Point mutations in a nanobody designed against a FeoA-like domain

The site on this target, a bacterial ferrous iron transporter FeoA-like domain-containing protein, mixes nonpolar valines with charged glutamates and strand backbone. A binder must cover the valines while leaving the neighbouring polar groups either hydrogen-bonded or open to water. All interfaces described here are generated by a model, and their binding effects are predicted by scoring, not measured.

Target: MTSLAMVPPDSTAVVAALPRSHGLAKRLIALGLNPGAEVRVLQNRGGGPLIVEVHGARLALGRGQAARVAVELVGSPELGSVVRLPQAEEPGGGG

Starting nanobody: DVQLQASGGGSVQAGGSLRLSCVASQNISDLFVIGWYRQVPGSQRERVALILKKGLVYAGSVEGRFTISRDNAKNSIYLQMNNLKPEDSAVYYCRALSDQIYWGQGTQVTVSS

Predicted structure:
């Protein structure tokens, strides 16, 4: 578990938790950053805002806000590809 | 709390196949992430394959050889492991993320040359 601010570029994370502040949590949810949301980090230069993709939309996210979003890193260039599922269908098709 | 029960490990010759199963105590469609990790003694657990709500993730070392799948009706996920190699030998763990991280018991996979 880490924060969204620490996720390297070209990586995918899943939102695990939002801050307990109701106002900040509500704003993050309005941006699509609800628990369980998949977030792809497109740009993270270590300073300034992050560029992320969530629900097919790209947005700039302030580093202070990103630091308050707890995430699970699930994909990166070193881990291999993320294969997108068509609309709620089961992945892989095993047996 | 999510309980995870992994099974299907065993010993096979290189080039063989195994299928791992993991049964969850709760509806797996409510989980944010579910999948498989593996560990060789003395090393950290490494990600093998994950099911996300909108995609799958495979470690590069298993891509093309392993297939993760799920059956929501049985609250189960599976890992089909084909063309197994000695370096795939490890204890395999089922893992889920929701409000917390939950680990299942490991199942041993041993691949002999």
């Amino acid at each position: 578990m880490t924060s969204l601010a620490m996720v390297p570029p070209d990586s995918t994370a899943v939102v695990a938790a939002l801050p307990r502040s109701h106002g900040l949590a509500k704003r993050l949810i309005a941006l699509g950053l609800n628990p369980g949301a998949e977030v792809r980090v497109l740009q993270n230069r270590g300073g300034g805002p992050l560029i992320v993709e969530v629900h097919g939309a790209r947005l700039a996210l302030g580093r202070g806000q990103a630091a308050r979003v707890a995430v699970e890193l699930v994909g990166s260039p070193e881990l291999g590809s993320v294969v997108r599922l068509p609309q709620a269908e089961e992945p892989g098709g095993g047996g | 709390d999510v309980q995870l029960q992994a099974s299907g490990g065993g010993s096979v010759q290189a080039g063989g196949s195994l299928r791992l199963s993991c049964v969850a105590s709760q509806n797996i469609s409510d989980l944010f992430v579910i999948g498989w990790y593996r560990q060789v003694p003395g090393s950290q657990r490494e990600r093998v394959a994950l099911i996300l709500k909108k995609g799958l993730v495979y470690a590069g070392s298993v891509e093309g050889r392993f297939t993760i799948s799920r059956d929501n009706a049985k609250n189960s996920i599976y890992l089909q492991m084909n063309n197994l190699k000695p370096e795939d030998s490890a204890v395999y763990y089922c893992r889920a993320l929701s409000d917390q991280i939950y680990w299942g018991q490991g199942t041993q996979v041993t691949v002999s040359s």

Numbering is sequential along each chain and follows no antibody scheme. In the starting model, the nanobody's CDR2 lies against target Glu38, Val74 and Val82, CDR1 covers target Val14, Pro35 and Gly36, and CDR3 meets target Glu72. Each candidate is one nanobody mutation of the template, the best design so far, and is compared with it.

(1) Lys54→Ser, in CDR2, is predicted to be neutral. The lysine packs against target Glu38, hydrogen-bonds to it through the backbone, and also bonds to target His55. Serine keeps the backbone bond and replaces the other contacts with a side-chain hydrogen bond to Glu38, while nanobody Leu97 gains contact with target Val14. Gains and losses appear to cancel, and the template is unchanged.

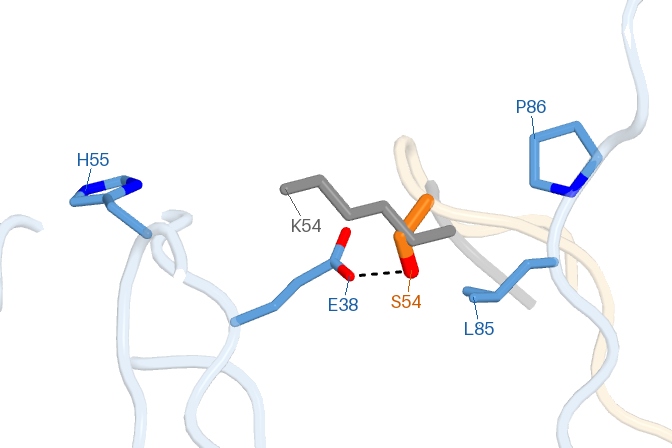
Lys54→Ser near target Glu38 and His55, with the old side chain in gray, the new one in orange and target residues in blue. Only one of the repeated predictions is pictured each time, with dashes for its possible hydrogen bonds; some don't hold up in repeat predictions, and the text doesn't count them.

(2) With Val57→Gly, predicted affinity decreases sharply. This CDR2 valine rests on target Val74 and Val82, and the glycine candidate yields no reliable binding geometry. Removing the side chain probably uncovers these nonpolar residues and loosens the nanobody backbone.

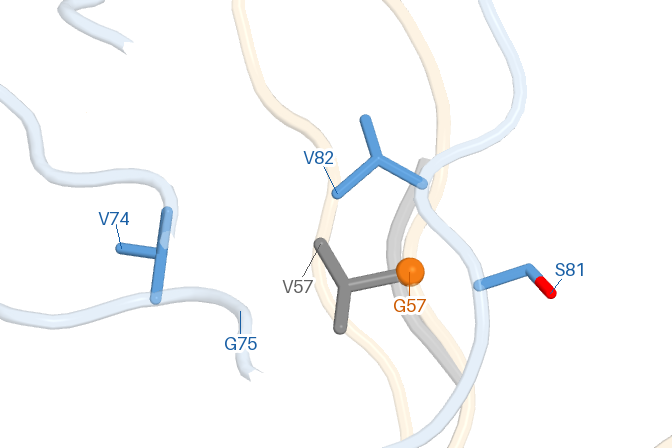
Val57→Gly laid onto the template's pose, with target Val74 and Val82.

(3) Leu52→Lys ranks far lower. The CDR2 leucine lies against target Glu38 and Val74; with lysine, the nanobody cannot be placed with confidence. Although a nearby glutamate might seem to invite a positive charge, the position more likely serves as a nonpolar cover for the valine, where an ammonium group would be costly to bury.

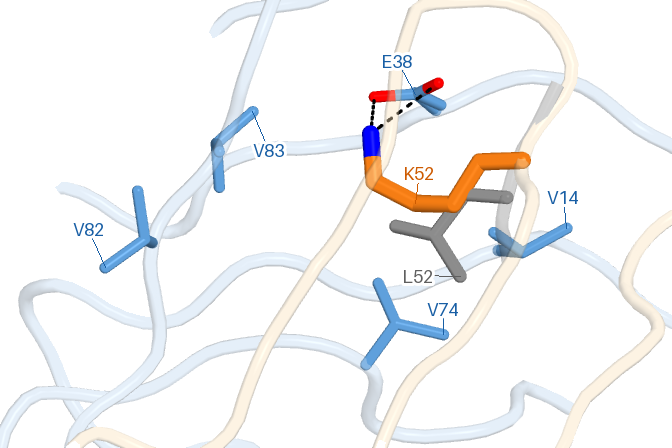
Leu52→Lys among target Val14, Glu38 and Val74.

(4) Phe32→Leu, in CDR1, leaves predicted affinity essentially unchanged. Both side chains pack against target Pro35 and Gly36, so an aromatic ring seems unnecessary there. Elsewhere, nanobody Leu52 gains target Val14, while Lys53 loses its backbone bond to target Glu38 and Lys54 its packing against that residue. The template retains phenylalanine.

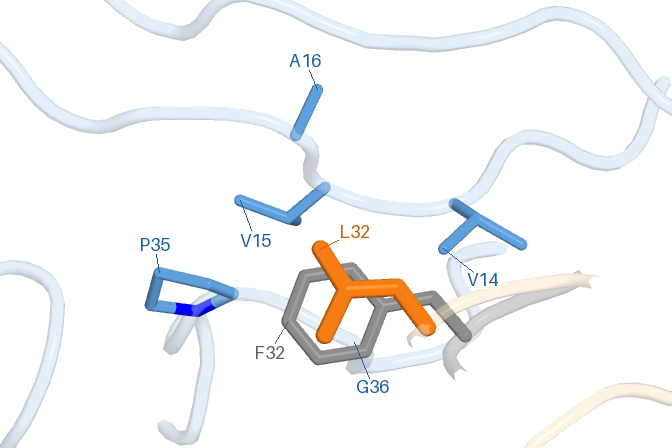
Phe32→Leu beside target Pro35 and Gly36.

(5) Leu97→Gln is predicted to be deleterious. In the template, this CDR3 leucine packs against target Glu72. The glutamine only grazes target Pro35 and Gly36 in a shifted pose, and nanobody Leu52 loses contact with target Val74. The amide finds no hydrogen-bond partner on the target, which suggests that nonpolar packing suits this position better.

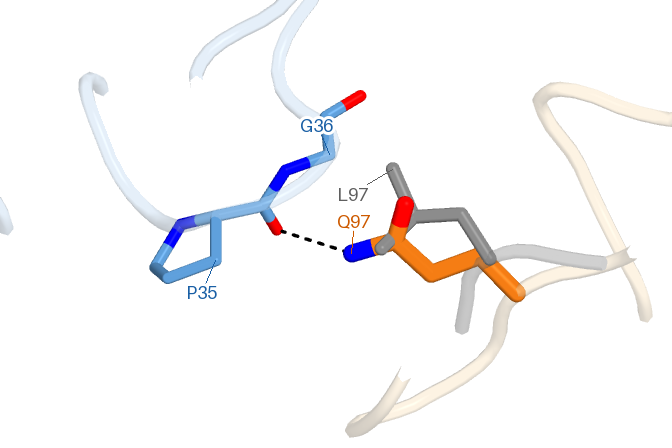
Leu97→Gln near target Pro35 and Gly36, with the old binder laid onto the new pose.

(6) Phe32→Met is inferior by the score. Methionine keeps the phenylalanine's contacts with target Pro35 and Gly36 and adds target Ala16; the pose shifts, and nanobody Glu63 comes against target Arg84. These contacts do not explain the decline. Since leucine is tolerated, methionine's greater flexibility is a likelier cause than loss of the ring.

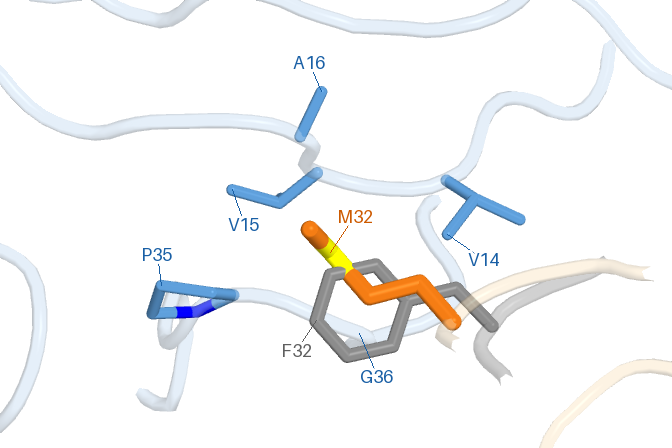
Phe32→Met beside target Ala16, Pro35 and Gly36.

(7) Leu50→Lys is predicted to be strongly deleterious. The leucine, in CDR2, packs against target Val74, and its replacement leaves no credible model of the complex. As at position 52, a charge on this valine probably sacrifices hydrophobic contact and incurs a desolvation penalty, despite the proximity of target Glu72.

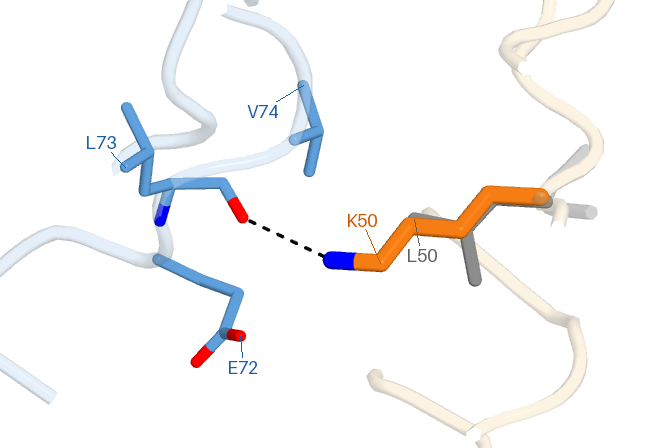
Leu50→Lys next to target Glu72, Leu73 and Val74.

(8) With Gly55→Ser, in CDR2, predicted affinity increases. Glycine makes only marginal contact with target Glu38, Val83 and Arg84, whereas serine hydrogen-bonds to Glu38, a good acceptor for its hydroxyl. Nanobody Leu52 gains target Val14, while Lys53 loses its backbone bond to Glu38 and Lys54 its packing there. The same secondary changes accompany the neutral candidate 4, pointing to the new hydrogen bond as the source of the gain. This candidate becomes the template.

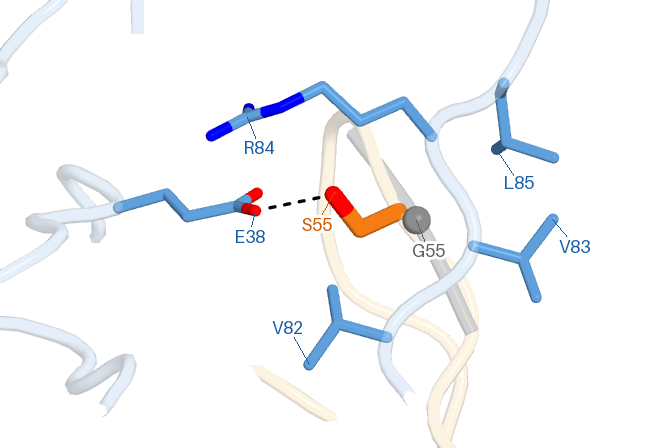
Gly55→Ser with target Glu38, Val83 and Arg84.

(9) Tyr58→Gly ranks much lower. The CDR2 tyrosine forms a backbone-to-backbone hydrogen bond with target Ser81, while the glycine merely brushes target Arg84 and Leu85 in an altered pose. Nanobody Leu97 gains target Ala16, but the bonds from Lys54 to target His55 and from Glu63 to target Ser81 disappear. Glycine can make backbone bonds in principle, so the tyrosine may be needed to keep this segment extended for pairing.

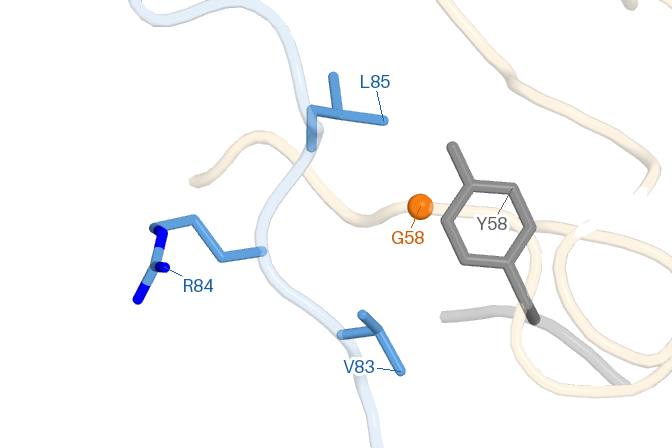
Tyr58→Gly near target Arg84 and Leu85, with the old binder laid onto the new pose.

(10) Lys54→Gln ranks about level with the template. Here the lysine hydrogen-bonds to target His55, packs against target Gln87 and pairs its backbone with that of target Leu85. Glutamine keeps the pairing, loses the other contacts and gains a backbone bond to target Glu38. The positive charge appears dispensable, but the amide brings no evident advantage, and the mutation is not carried forward.

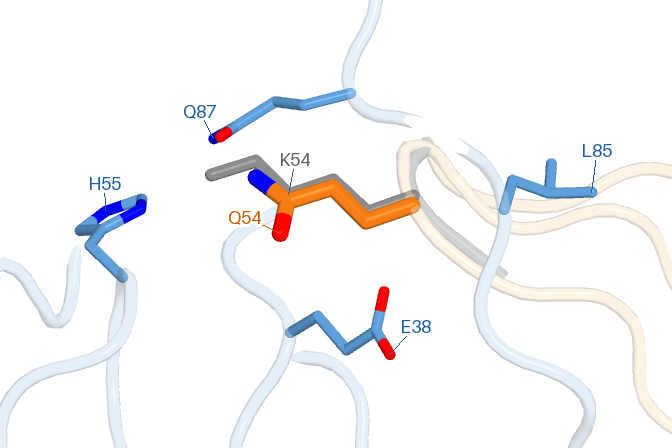
Lys54→Gln with target Glu38, His55, Leu85 and Gln87.

(11) Ile101→Trp, in CDR3, causes a large decrease in predicted affinity. The isoleucine has only slight contact with target Met1, yet the tryptophan candidate has no dependable bound orientation. Loss of so slight a contact hardly explains this; the bulky indole may crowd the target or reshape CDR3.

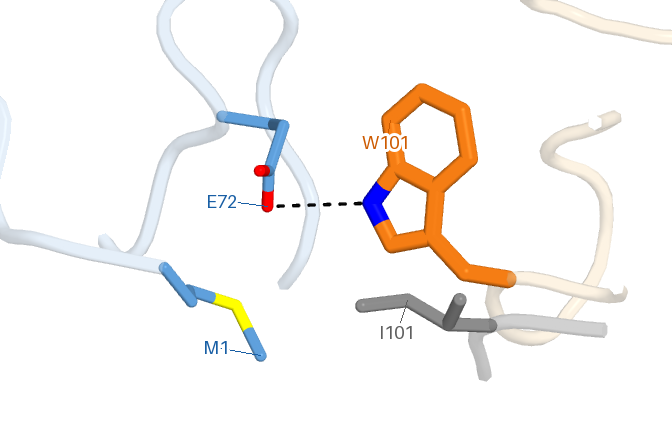
Ile101→Trp near target Met1 and Glu72.

(12) Val57→Thr ranks lower. Both residues pack against target Val82, so the contacts alone do not distinguish them. Threonine has nearly the shape of valine but exchanges a methyl for a hydroxyl, which a valine surface cannot hydrogen-bond. Together with the glycine result, this suggests that position 57 needs both bulk and nonpolar character.

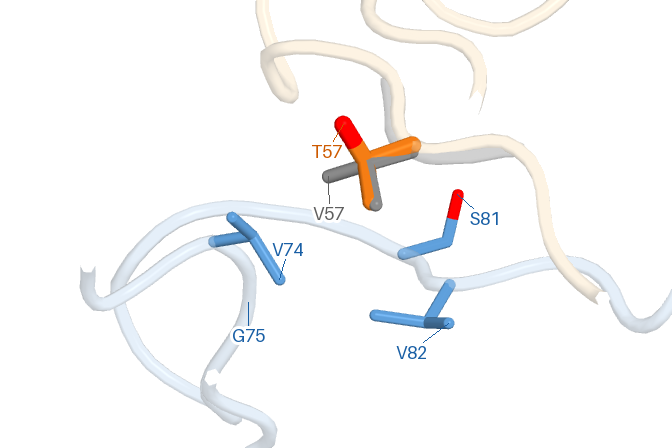
Val57→Thr beside target Val74 and Val82.

(13) Ser55→Phe is far inferior by the score. It removes the hydroxyl that bonds to target Glu38, and no trustworthy complex emerges. Losing that bond is unlikely to be the whole cause, because glycine also lacks it and still gives a bound model. The ring probably does not fit between the glutamate and the target segment around Val83.

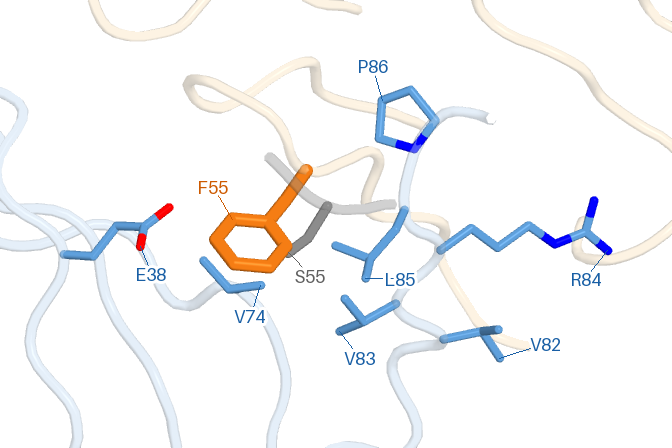
Ser55→Phe among target Glu38, Val83, Arg84 and Leu85.

(14) For Leu52→Tyr, predicted affinity decreases steeply. In the current template the leucine is in contact with target Val14, Glu38 and Val74; with tyrosine, the binding mode is left undetermined. Tyrosine and lysine are both longer than leucine and polar at the tip, so this position seems to call for a compact aliphatic side chain.

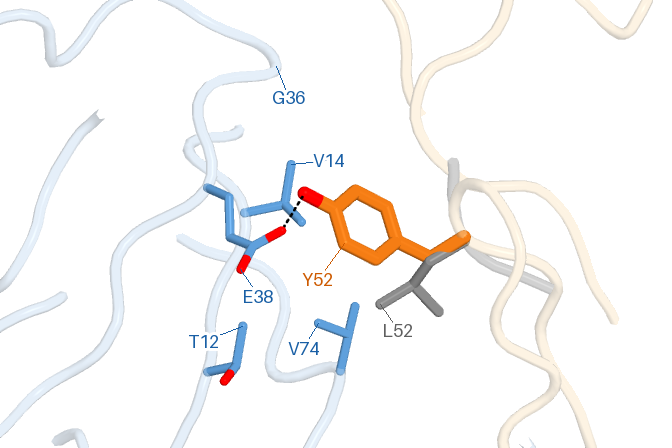
Ser55-template mutation Leu52→Tyr among target Val14, Glu38 and Val74.

(15) Ser55→His is predicted to be highly deleterious. Histidine could in principle take over the serine's hydrogen bond to target Glu38, but the candidate has no convincing placement on the target. With a polar ring faring as poorly as a nonpolar one, size is the likely constraint at position 55.

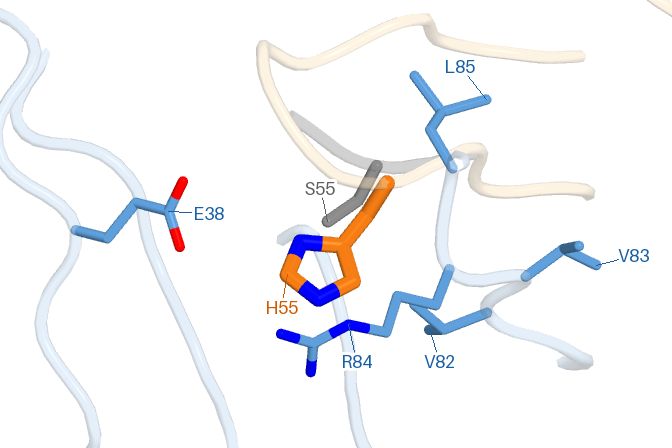
Ser55→His with target Glu38, Val83 and Arg84.

(16) Lys54→Ser, now on the template carrying Ser55, is predicted to be beneficial. The lysine's contacts with target His55, Leu85 and Gln87 give way to backbone and side-chain hydrogen bonds from serine to target Glu38. The pose shifts, and the backbone pairing slides by one residue: nanobody Leu56 moves from target Val83 to Arg84, and Tyr58 pairs with target Val82 while packing against Arg84. Leu56 loses target Leu85, and Val57 loses target Val82. The same mutation is neutral beside Gly55, so its benefit appears to depend on Ser55, perhaps because the adjacent hydroxyls engage Glu38 together. The mutation is kept.

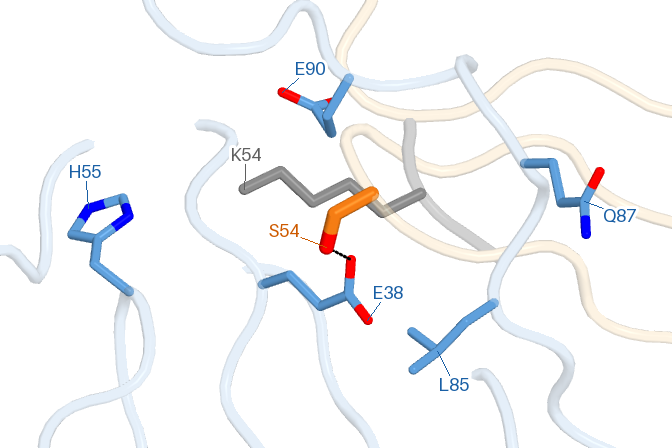
Lys54→Ser with target Glu38, His55, Leu85 and Gln87.

The best design overall carries Lys54→Ser/Gly55→Ser. It ranks far higher than the starting nanobody, although its predicted interface is of only moderate confidence.

Final nanobody: DVQLQASGGGSVQAGGSLRLSCVASQNISDLFVIGWYRQVPGSQRERVALILKSSLVYAGSVEGRFTISRDNAKNSIYLQMNNLKPEDSAVYYCRALSDQIYWGQGTQVTVSS

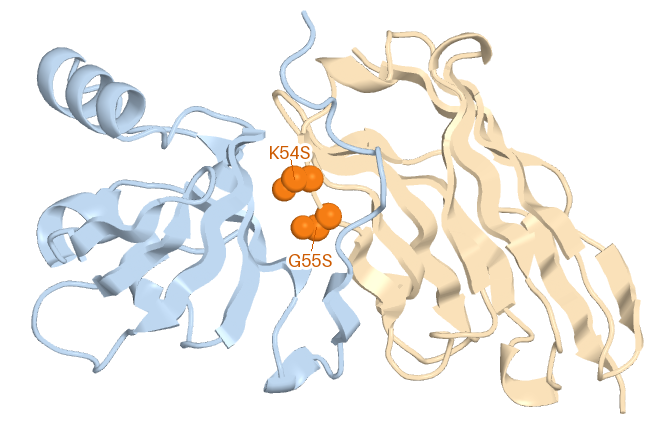
The final complex, with the target in pale blue, the nanobody in pale orange and the side chains from Lys54→Ser/Gly55→Ser as orange spheres.

For this target, the predictions favor a CDR2 that combines aliphatic packing with small hydrogen-bond donors. Nanobody Leu50, Leu52 and Val57 cover target Val74, with Leu52 also reaching target Val14. Target Glu38 is best served by serines at nanobody positions 54 and 55. Nanobody Leu56 and Tyr58 pair their backbones with target Arg84 and Val82, an arrangement that probably needs a well-ordered chain.

Around this core, the predictions favor phenylalanine or leucine at nanobody position 32, against target Pro35 and Gly36, and leucine over glutamine at 97, against target Glu72. The final model also has salt bridges from nanobody Arg95 to target Glu72 and from nanobody Glu63 to target Arg84, though no candidate tests them.

The predictions disfavor charged or polar side chains on the valine patch, rings at nanobody positions 52 and 55, glycine at 57 or 58, methionine at 32 and tryptophan at 101. They also suggest that a neutral mutation is worth retesting once its neighbour has changed.